The target is a PAS domain-containing protein from Candidatus Lokiarchaeota archaeon.

Target sequence: MGKNNINIEFFRGIIESIPAEIVIIDNNHKILLANKFAREKYSNSSPQLREGNSIFACHKNEKSHQIIQNAYDEIKKGKDRVYIYNSDETGKPAYLIAVRDSERNILGYYEWFE

Starting minibinder: DYELSEEDKKAFREMVRFMKKIIEEAKDADFDELFDAAYDRFVPLVSDDEENQFYFYVFLQVVLRRLYRRIRRR

Modelled complex:
């Protein structure tokens, strides 16, 4: 391994280029990161899927808001992966996934789609 | 948009190789155990500032989970 100080540009570059929607959300339900695929997929969102915007304001599916909040509560209790609903697009399960630091503190979460 | 150097691309390929190896070899390990193993392996290579550590965790959650799903068929 030739690199000893892998930095933010490395990780952001990889996440940006993944051909799947990746939206990372903080503990106040504000967007921390939306990769290129996600921003392009939801380019017509109002407000835009951008850092600082509320994830609940970007998505108008009201039934999903309570389900996501309940799943986030389960994450706060210690779960790392919580089923939420099946995707309307694919019919396949979606989950909330916790993002934690090395001390297991919650930094945020994201949706993961099968 | 970010551009990855050839050194970064090589580092990424080596990280993916290691993650695939532990998924395949540690058949009894669940995702959380594999995450901790990958974290312990890679953290010495990663800058320790808070913002970079956040993106490191995101990287592990996303990349390891995608590999885990493909290899374990979940």
């Amino acid at each position: 391994m030739g690199k000893n100080n892998i930095n933010i540009e490395f990780f952001r570059g990889i996440i940006e280029s993944i051909p799947a929607e990746i939206v990372i959300i903080d503990n106040n339900h504000k967007i921390l990161l939306a990769n290129k695929f996600a921003r392009e997929k939801y380019s017509n969102s109002s407000p835009q899927l951008r850092e600082g915007n509320s994830i609940f304001a970007c998505h108008k599916n009201e039934k999903s808001h309570q389900i996501i909040q309940n799943a986030y509560d389960e994450i706060k209790k210690g779960k790392d992966r919580v089923y939420i609903y099946n995707s309307d697009e694919t019919g396949k399960p979606a989950y909330l996934i916790a993002v934690r630091d090395s001390e297991r503190n919650i930094l945020g979460y994201y949706e993961w789609f099968e | 948009d970010y551009e990855l150097s050839e050194e970064d691309k090589k580092a990424f390929r080596e990280m993916v190789r290691f993650m695939k190896k532990i998924i395949e070899e540690a058949k009894d390990a669940d995702f959380d155990e594999l995450f901790d193993a990958a974290y312990d392996r890679f953290v010495p290579l990663v800058s320790d500032d808070e913002e970079n550590q956040f993106y490191f965790y995101v990287f592990l959650q996303v990349v390891l989970r995608r590999l885990y799903r493909r290899i374990r068929r979940r």

None of these binders has been made or tested; all structures and binding outcomes are computed predictions.

## Variant 1

Can the binder take Glu14→Lys + Leu45→Phe + Tyr55→Phe without losing binding?

No, predicted binding drops. Binder position 14 lets go of target Met1, Phe45 stops packing against target Ile6, and Phe55 trades target Phe11 for Ile24. Any of these could be responsible. Only improvements carry forward, so the starting binder remains the best design so far.

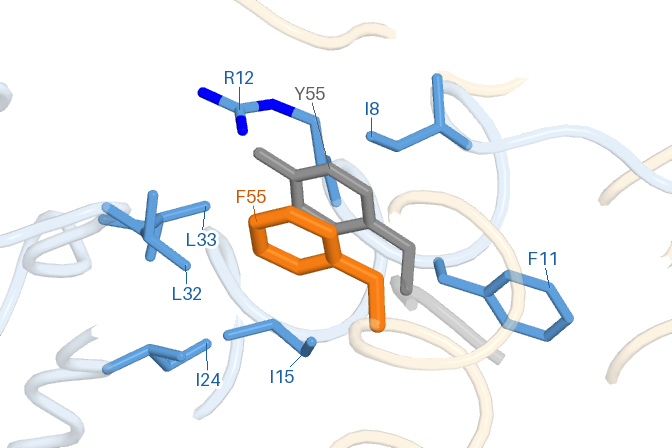
Tyr55→Phe, with the old side chain gray, the new one orange and target residues, including Ile8, Phe11 and Ile24, blue. Here and below, any dashes link polar atoms that lie close in one sampled model; the text goes by what most predictions agree on, which may be fewer bonds.

## Variant 2

Is Leu45→Phe + Ser47→Tyr + Val58→Lys an upgrade or a downgrade for binding?

A large predicted downgrade. The binder cannot be placed reliably, so its new contacts are unknown. Its original Val58 rests against target Ile15 and Ile24, where burying a charge would plausibly be costly.

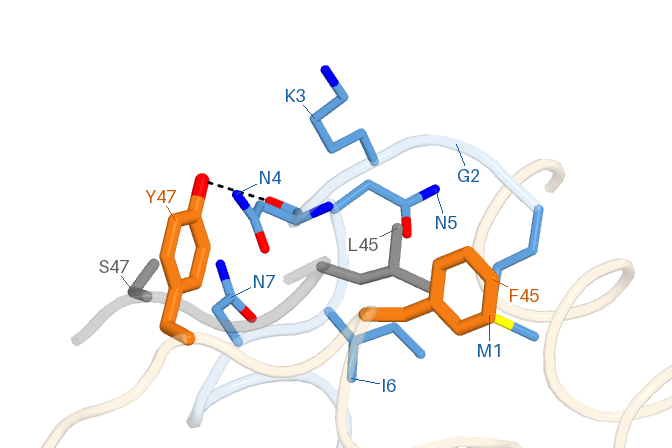
Leu45→Phe + Ser47→Tyr, with target Met1 through Asn7.

## Variant 3

Would Tyr2→Arg + Leu45→His + Glu51→Phe disrupt binding?

Yes, severely, in the prediction. Binder position 2 loses target Arg12 and Gly13. His45 keeps a backbone hydrogen bond to target Ile6 but gives up the packing there, while Phe51 finds no new partner. The hold on target Phe10 and Ile14 also loosens.

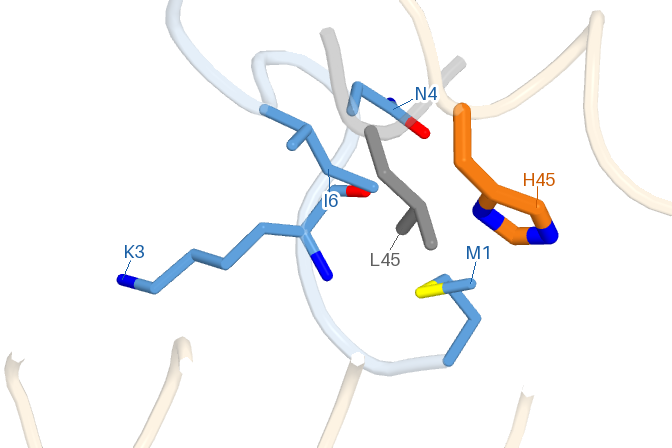
Leu45→His, with target Met1, Lys3, Asn4 and Ile6.

## Variant 4

Is the binder improved by Tyr2→Arg + Asp8→Ile + Tyr39→Gln?

It appears not; predicted binding worsens. Uncharged Ile8 on the binder still meets target Phe10 but cannot keep the salt bridge to target Lys3. The binder's Arg2 again has no lasting partner, and its Gln39 only grazes target Ser102.

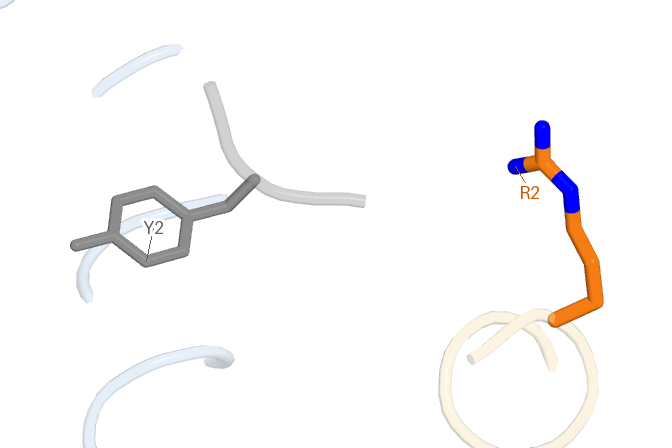
Tyr2→Arg, with the old binder overlaid on the new pose and no target residue near enough to draw.

## Variant 5

Can Glu14→Arg + Val58→Ala + Arg66→Ala go in at no cost to binding?

No, binding is expected to fall sharply. Alanine scarcely reaches target Ile15 and loses Ile24, perhaps leaving a hollow beneath the binder's third helix. Binder position 14 also loses target Met1, and position 66 its faint touch on target Ile18 and Ala20.

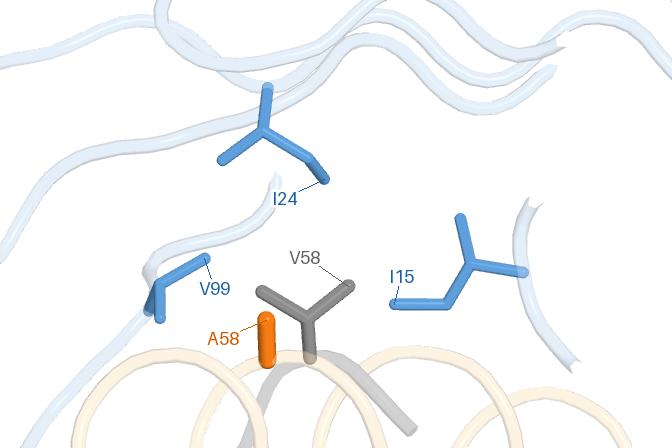
Val58→Ala, with target Ile15, Ile24 and Val99.

## Variant 6

Is Leu45→Glu + Phe59→Leu + Gln61→Ile a step up or down?

A long step down in modelled binding. Binder Glu45 abandons the packing with target Met1 and Ile6, nonpolar neighbors that probably suit a charge poorly. Leu59 exchanges target Phe10 for Ile15, and Ile61 lies against target Val99 and Tyr110 without the earlier backbone hydrogen bond.

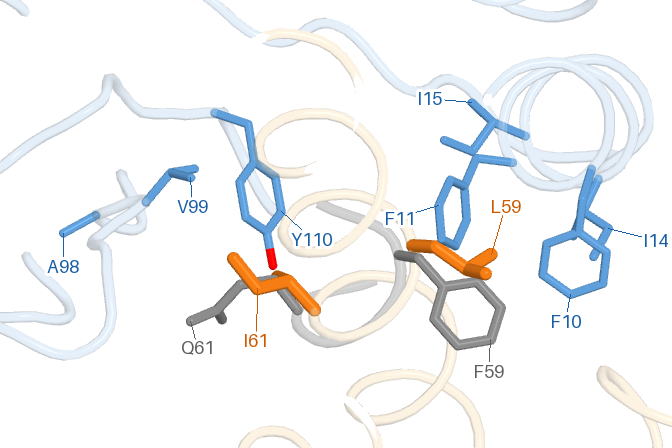
Phe59→Leu + Gln61→Ile, with target residues including Phe10, Phe11, Ile15 and Tyr110.

## Variant 7

Would Asp1→Asn + Arg65→Gln + Arg74→Met disturb binding?

Yes, predicted binding weakens. The replacements remove like charges near target Glu16 and Arg81, which ought to help. However, binder position 65 also moves from target Ile97 to Trp112. The contacts offer no clear explanation.

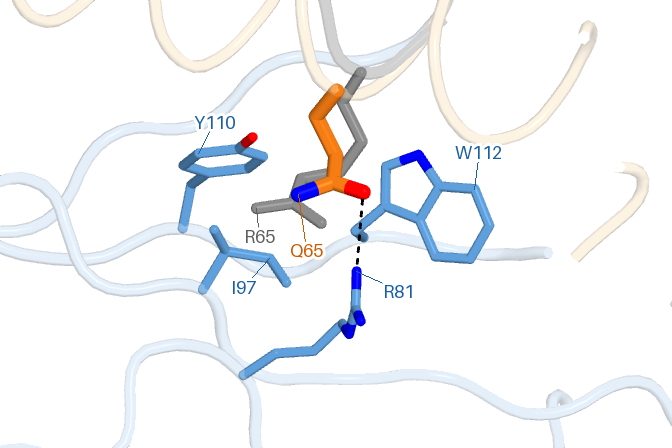
Arg65→Gln, with target Arg81, Ile97, Tyr110 and Trp112.

## Variant 8

Does Asn52→Ile + Val58→Met improve the binder?

Apparently not; computed binding declines. Binder Asn52 hydrogen-bonds to the backbone of target Ile6 and Ile8, which isoleucine's side chain cannot do. The neighboring backbone bond from binder Ser47 to target Ile6 goes too, and Met58 loses target Ile15.

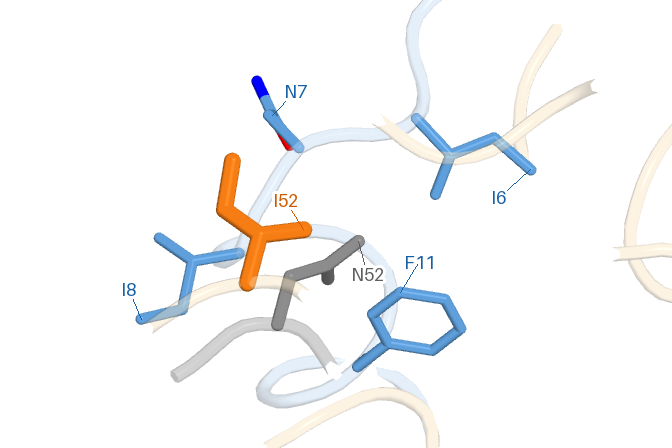
Asn52→Ile, with target Ile6, Asn7, Ile8 and Phe11.

## Variant 9

Can the binder accept Phe12→Leu + Arg65→Leu and bind as well?

No, binding is predicted to drop. Binder Leu12 still meets target Phe10 and Ile14, though with a smaller side chain. Position 65 again leaves target Ile97 for Trp112, and binder Leu4 loses target Ile14. Thinner nonpolar packing may be the cause.

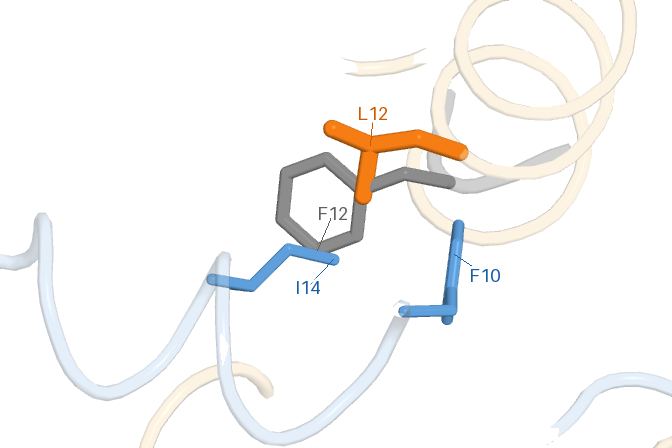
Phe12→Leu, with target Phe10 and Ile14.

## Variant 10

Is Asp1→Asn + Tyr2→Asn an upgrade or a downgrade?

Neither; the prediction is a sideways move. The binder sheds a like charge near target Glu16, along with its tyrosine's contacts to target Arg12 and Gly13. Either the effects cancel or this tip contributes little.

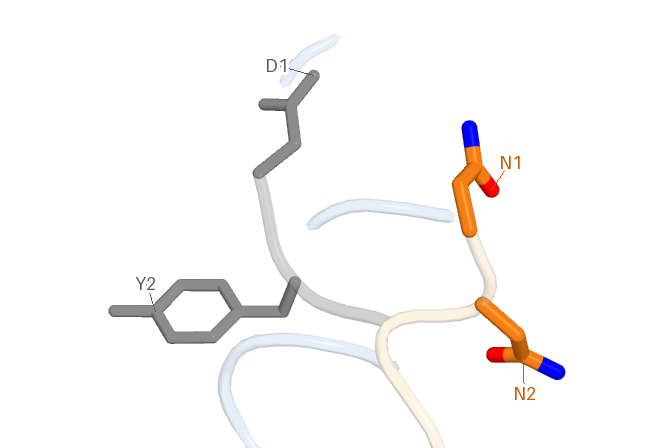
Asp1→Asn + Tyr2→Asn, with the old binder overlaid on the new pose and no target residue near enough to draw.

## Variant 11

Would Leu4→Gln + Ala11→Ser + Gln61→Phe disrupt binding?

Yes, modelled binding suffers badly. Polar Gln4 on the binder forfeits leucine's packing against target Gly13 and Ile14. Ser11 reaches target Ile6, and bulky Phe61 meets target Ile97 and Tyr110. The whole binder shifts, making blame hard to assign.

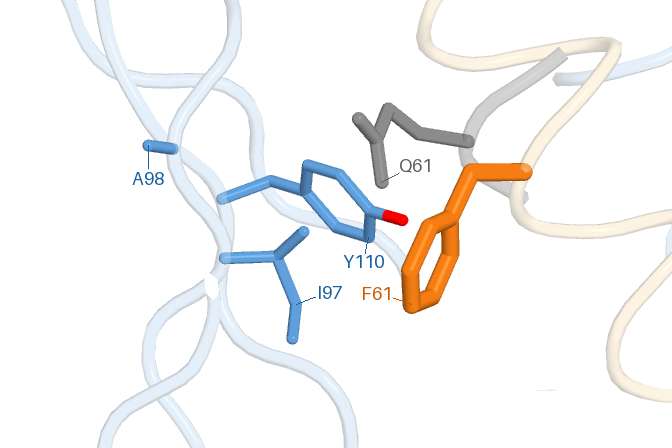
Gln61→Phe, with target Ile97, Ala98 and Tyr110.

## Variant 12

Is the binder improved by Tyr55→Trp + Val58→Ala + Arg74→Gln?

It appears so; predicted binding strengthens. Binder Trp55 keeps tyrosine's partners and adds target Ile15, Ile24 and Leu32, while Gln74 sits clear of the target. Val58→Ala accompanies a large loss in variant 5, but here the bigger ring may fill the space valine vacates. All three replacements enter the best design so far.

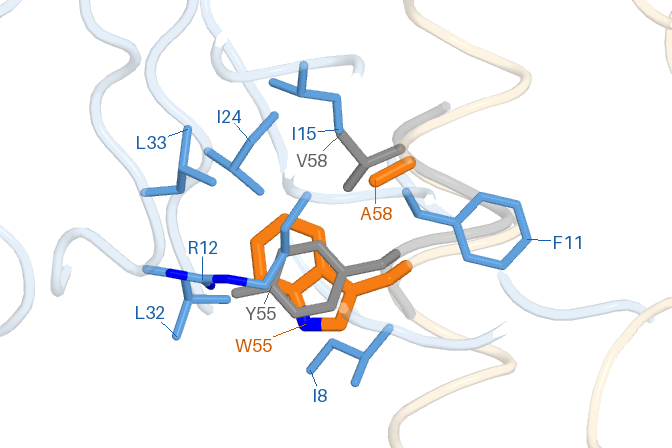
Tyr55→Trp + Val58→Ala, with target residues including Ile15, Ile24, Leu32 and Leu33.

## Variant 13

Can Leu45→Tyr + Asn52→Thr be added without losing binding?

Yes, binding is expected to improve. Binder Tyr45 lies against target Met1 and gains a backbone bond to target Asn5. Thr52 preserves the hydrogen bond to target Ile8's backbone and adds packing with target Phe11. Binder Glu14, Met15 and Phe42 also engage target Met1, suggesting that the target's N-terminus is better held. Both replacements carry forward.

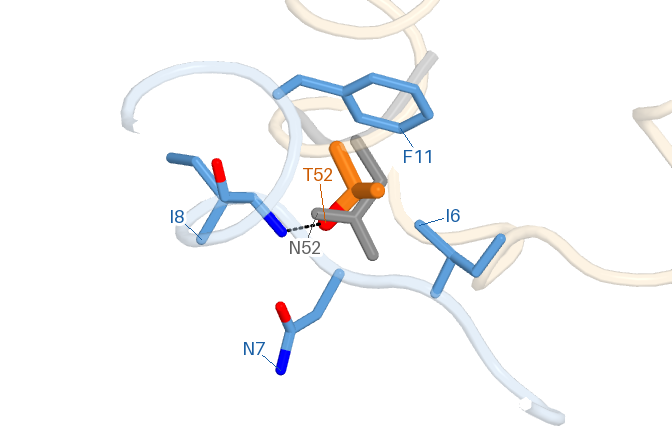
Asn52→Thr, with target Ile6, Asn7, Ile8 and Phe11.

## Variant 14

Is Asp8→Arg + Phe12→Ile + Thr52→Ile an upgrade or a downgrade?

A steep predicted downgrade. Reversing the charge at binder position 8 ends the salt bridge with target Lys3, although Ile12 retains target Phe10 and Ile14. As in variant 8, binder Ile52 cannot hydrogen-bond through its side chain, and nearby backbone pairing with target Ile6 comes undone.

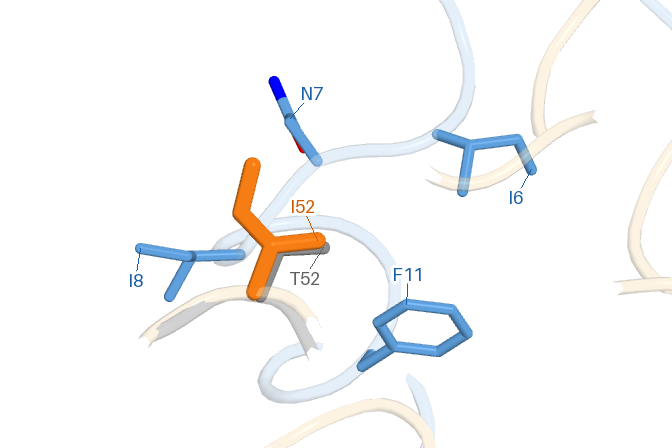
Thr52→Ile, with target Ile6, Asn7, Ile8 and Phe11.

## Variant 15

Would Glu24→Arg + Ser47→Val + Phe59→Ala disrupt binding?

No, it enhances predicted binding. Binder Val47 swaps serine's side-chain hydrogen bonds for packing against target Asn5 and Asn7, keeping its backbone bond to target Ile6. Ala59 retains target Phe11 and trades Ile14 for Ile15, while binder position 24 stays off the interface. Binder Ala11 gains target Lys3 and Phe10, hinting at a closer fit, though binder Thr52 loses its hydrogen bond. All three replacements are kept.

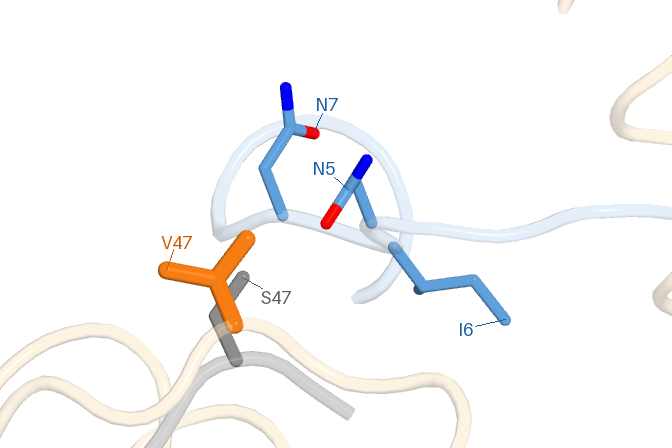
Ser47→Val, with target Asn5, Ile6 and Asn7.

## Variant 16

Does Arg41→Asp + Gln61→Ser + Arg69→Lys improve the binder?

It seems not; computed binding stays about level, and the replacements are dropped. Binder Lys69 preserves the salt bridge to target Glu114 but loses Trp112. Ser61 gives up target Ile97 and Ala98, perhaps compensating through hydrogen bonds to target Tyr110. Binder position 41 has hardly any contact to lose.

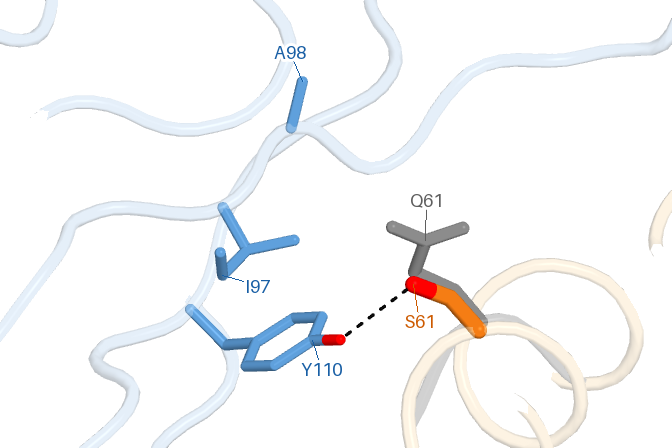
Gln61→Ser, with target Ile97, Ala98 and Tyr110.

## Variant 17

Can the binder take Glu14→Met + Met15→His + Val63→Phe and bind as well?

No, predicted binding falls steeply, and no dependable arrangement of the complex emerges. Histidine may replace binder Met15 poorly against target Met1 and Phe10, or Phe63 may crowd target Ile14 and Ile18, but both ideas are conjecture.

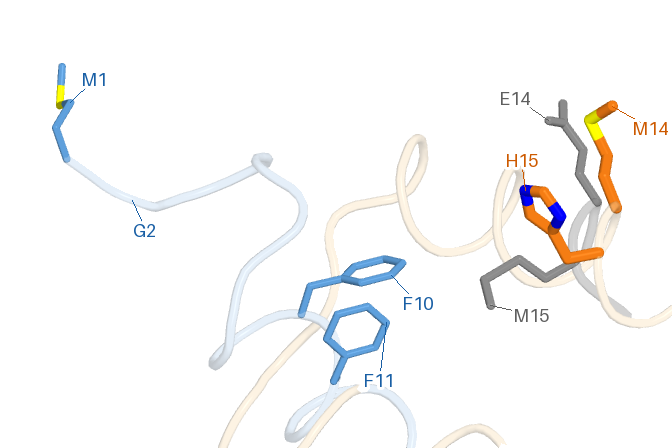
Glu14→Met + Met15→His, with target Met1, Gly2, Phe10 and Phe11.

## Variant 18

Is Val47→Ala + Ala58→Ser + Val63→Tyr a step up or down?

A step down in predicted binding. Binder Ala47 loses the packing with target Asn5 and Asn7, and Ser58 brings a hydroxyl near nonpolar target Ile15, Ile24 and Val99. Tyr63's fuller contact with target Ile18 apparently does not compensate.

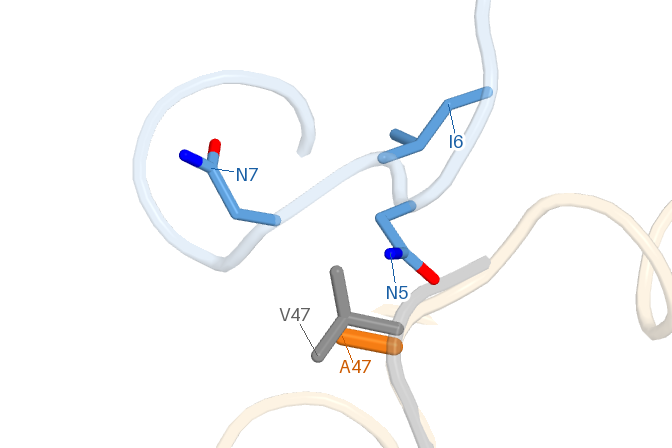
Val47→Ala, with target Asn5, Ile6 and Asn7.

## The overall best design

Variant 15, which inherits the replacements of variants 12 and 13, is predicted to bind far better than the start, with a confidently modelled interface.

Final sequence: DYELSEEDKKAFREMVRFMKKIIREAKDADFDELFDAAYDRFVPYVVDDEETQFWFYAALQVVLRRLYRRIRRQ

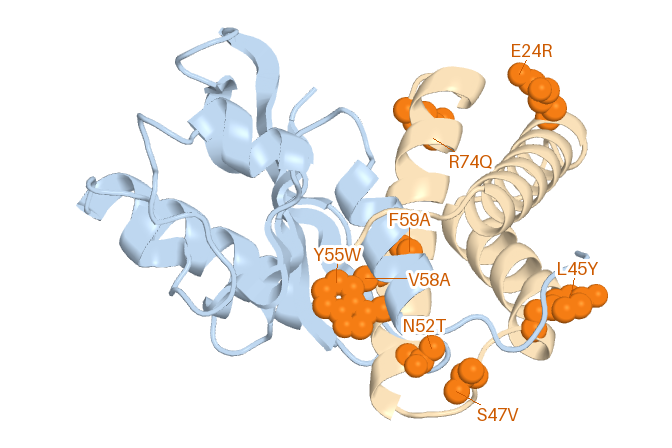
The final complex, with the target pale blue, the binder pale orange and side chains that differ from the start as orange spheres.

## What this target wants

Because no replacement is tried alone, these preferences are inferences. The predictions favor a largely nonpolar third binder helix. Its Phe54 and Trp55 cover the patch around target Ile24 and Leu32, with alanines at binder positions 58 and 59 alongside the large tryptophan. Binder Tyr57 reaches target Ser102 and Leu107, polar position 61 and Val62 meet target Tyr110, and a positive side chain at 69 pairs with target Glu114.

Along the target's N-terminal loop, they favor binder Tyr45 and Val47, both paired with its backbone, and a small polar residue such as threonine at 52. Binder Leu4, Phe12 and Met15 supply nonpolar cover around target Phe10, while an acidic position 8 complements target Lys3.

The predictions argue against isoleucine at binder position 52, charged or polar residues at 58, glutamate or histidine at 45, removing the acid at 8, and shrinking 58 without enlarging 55.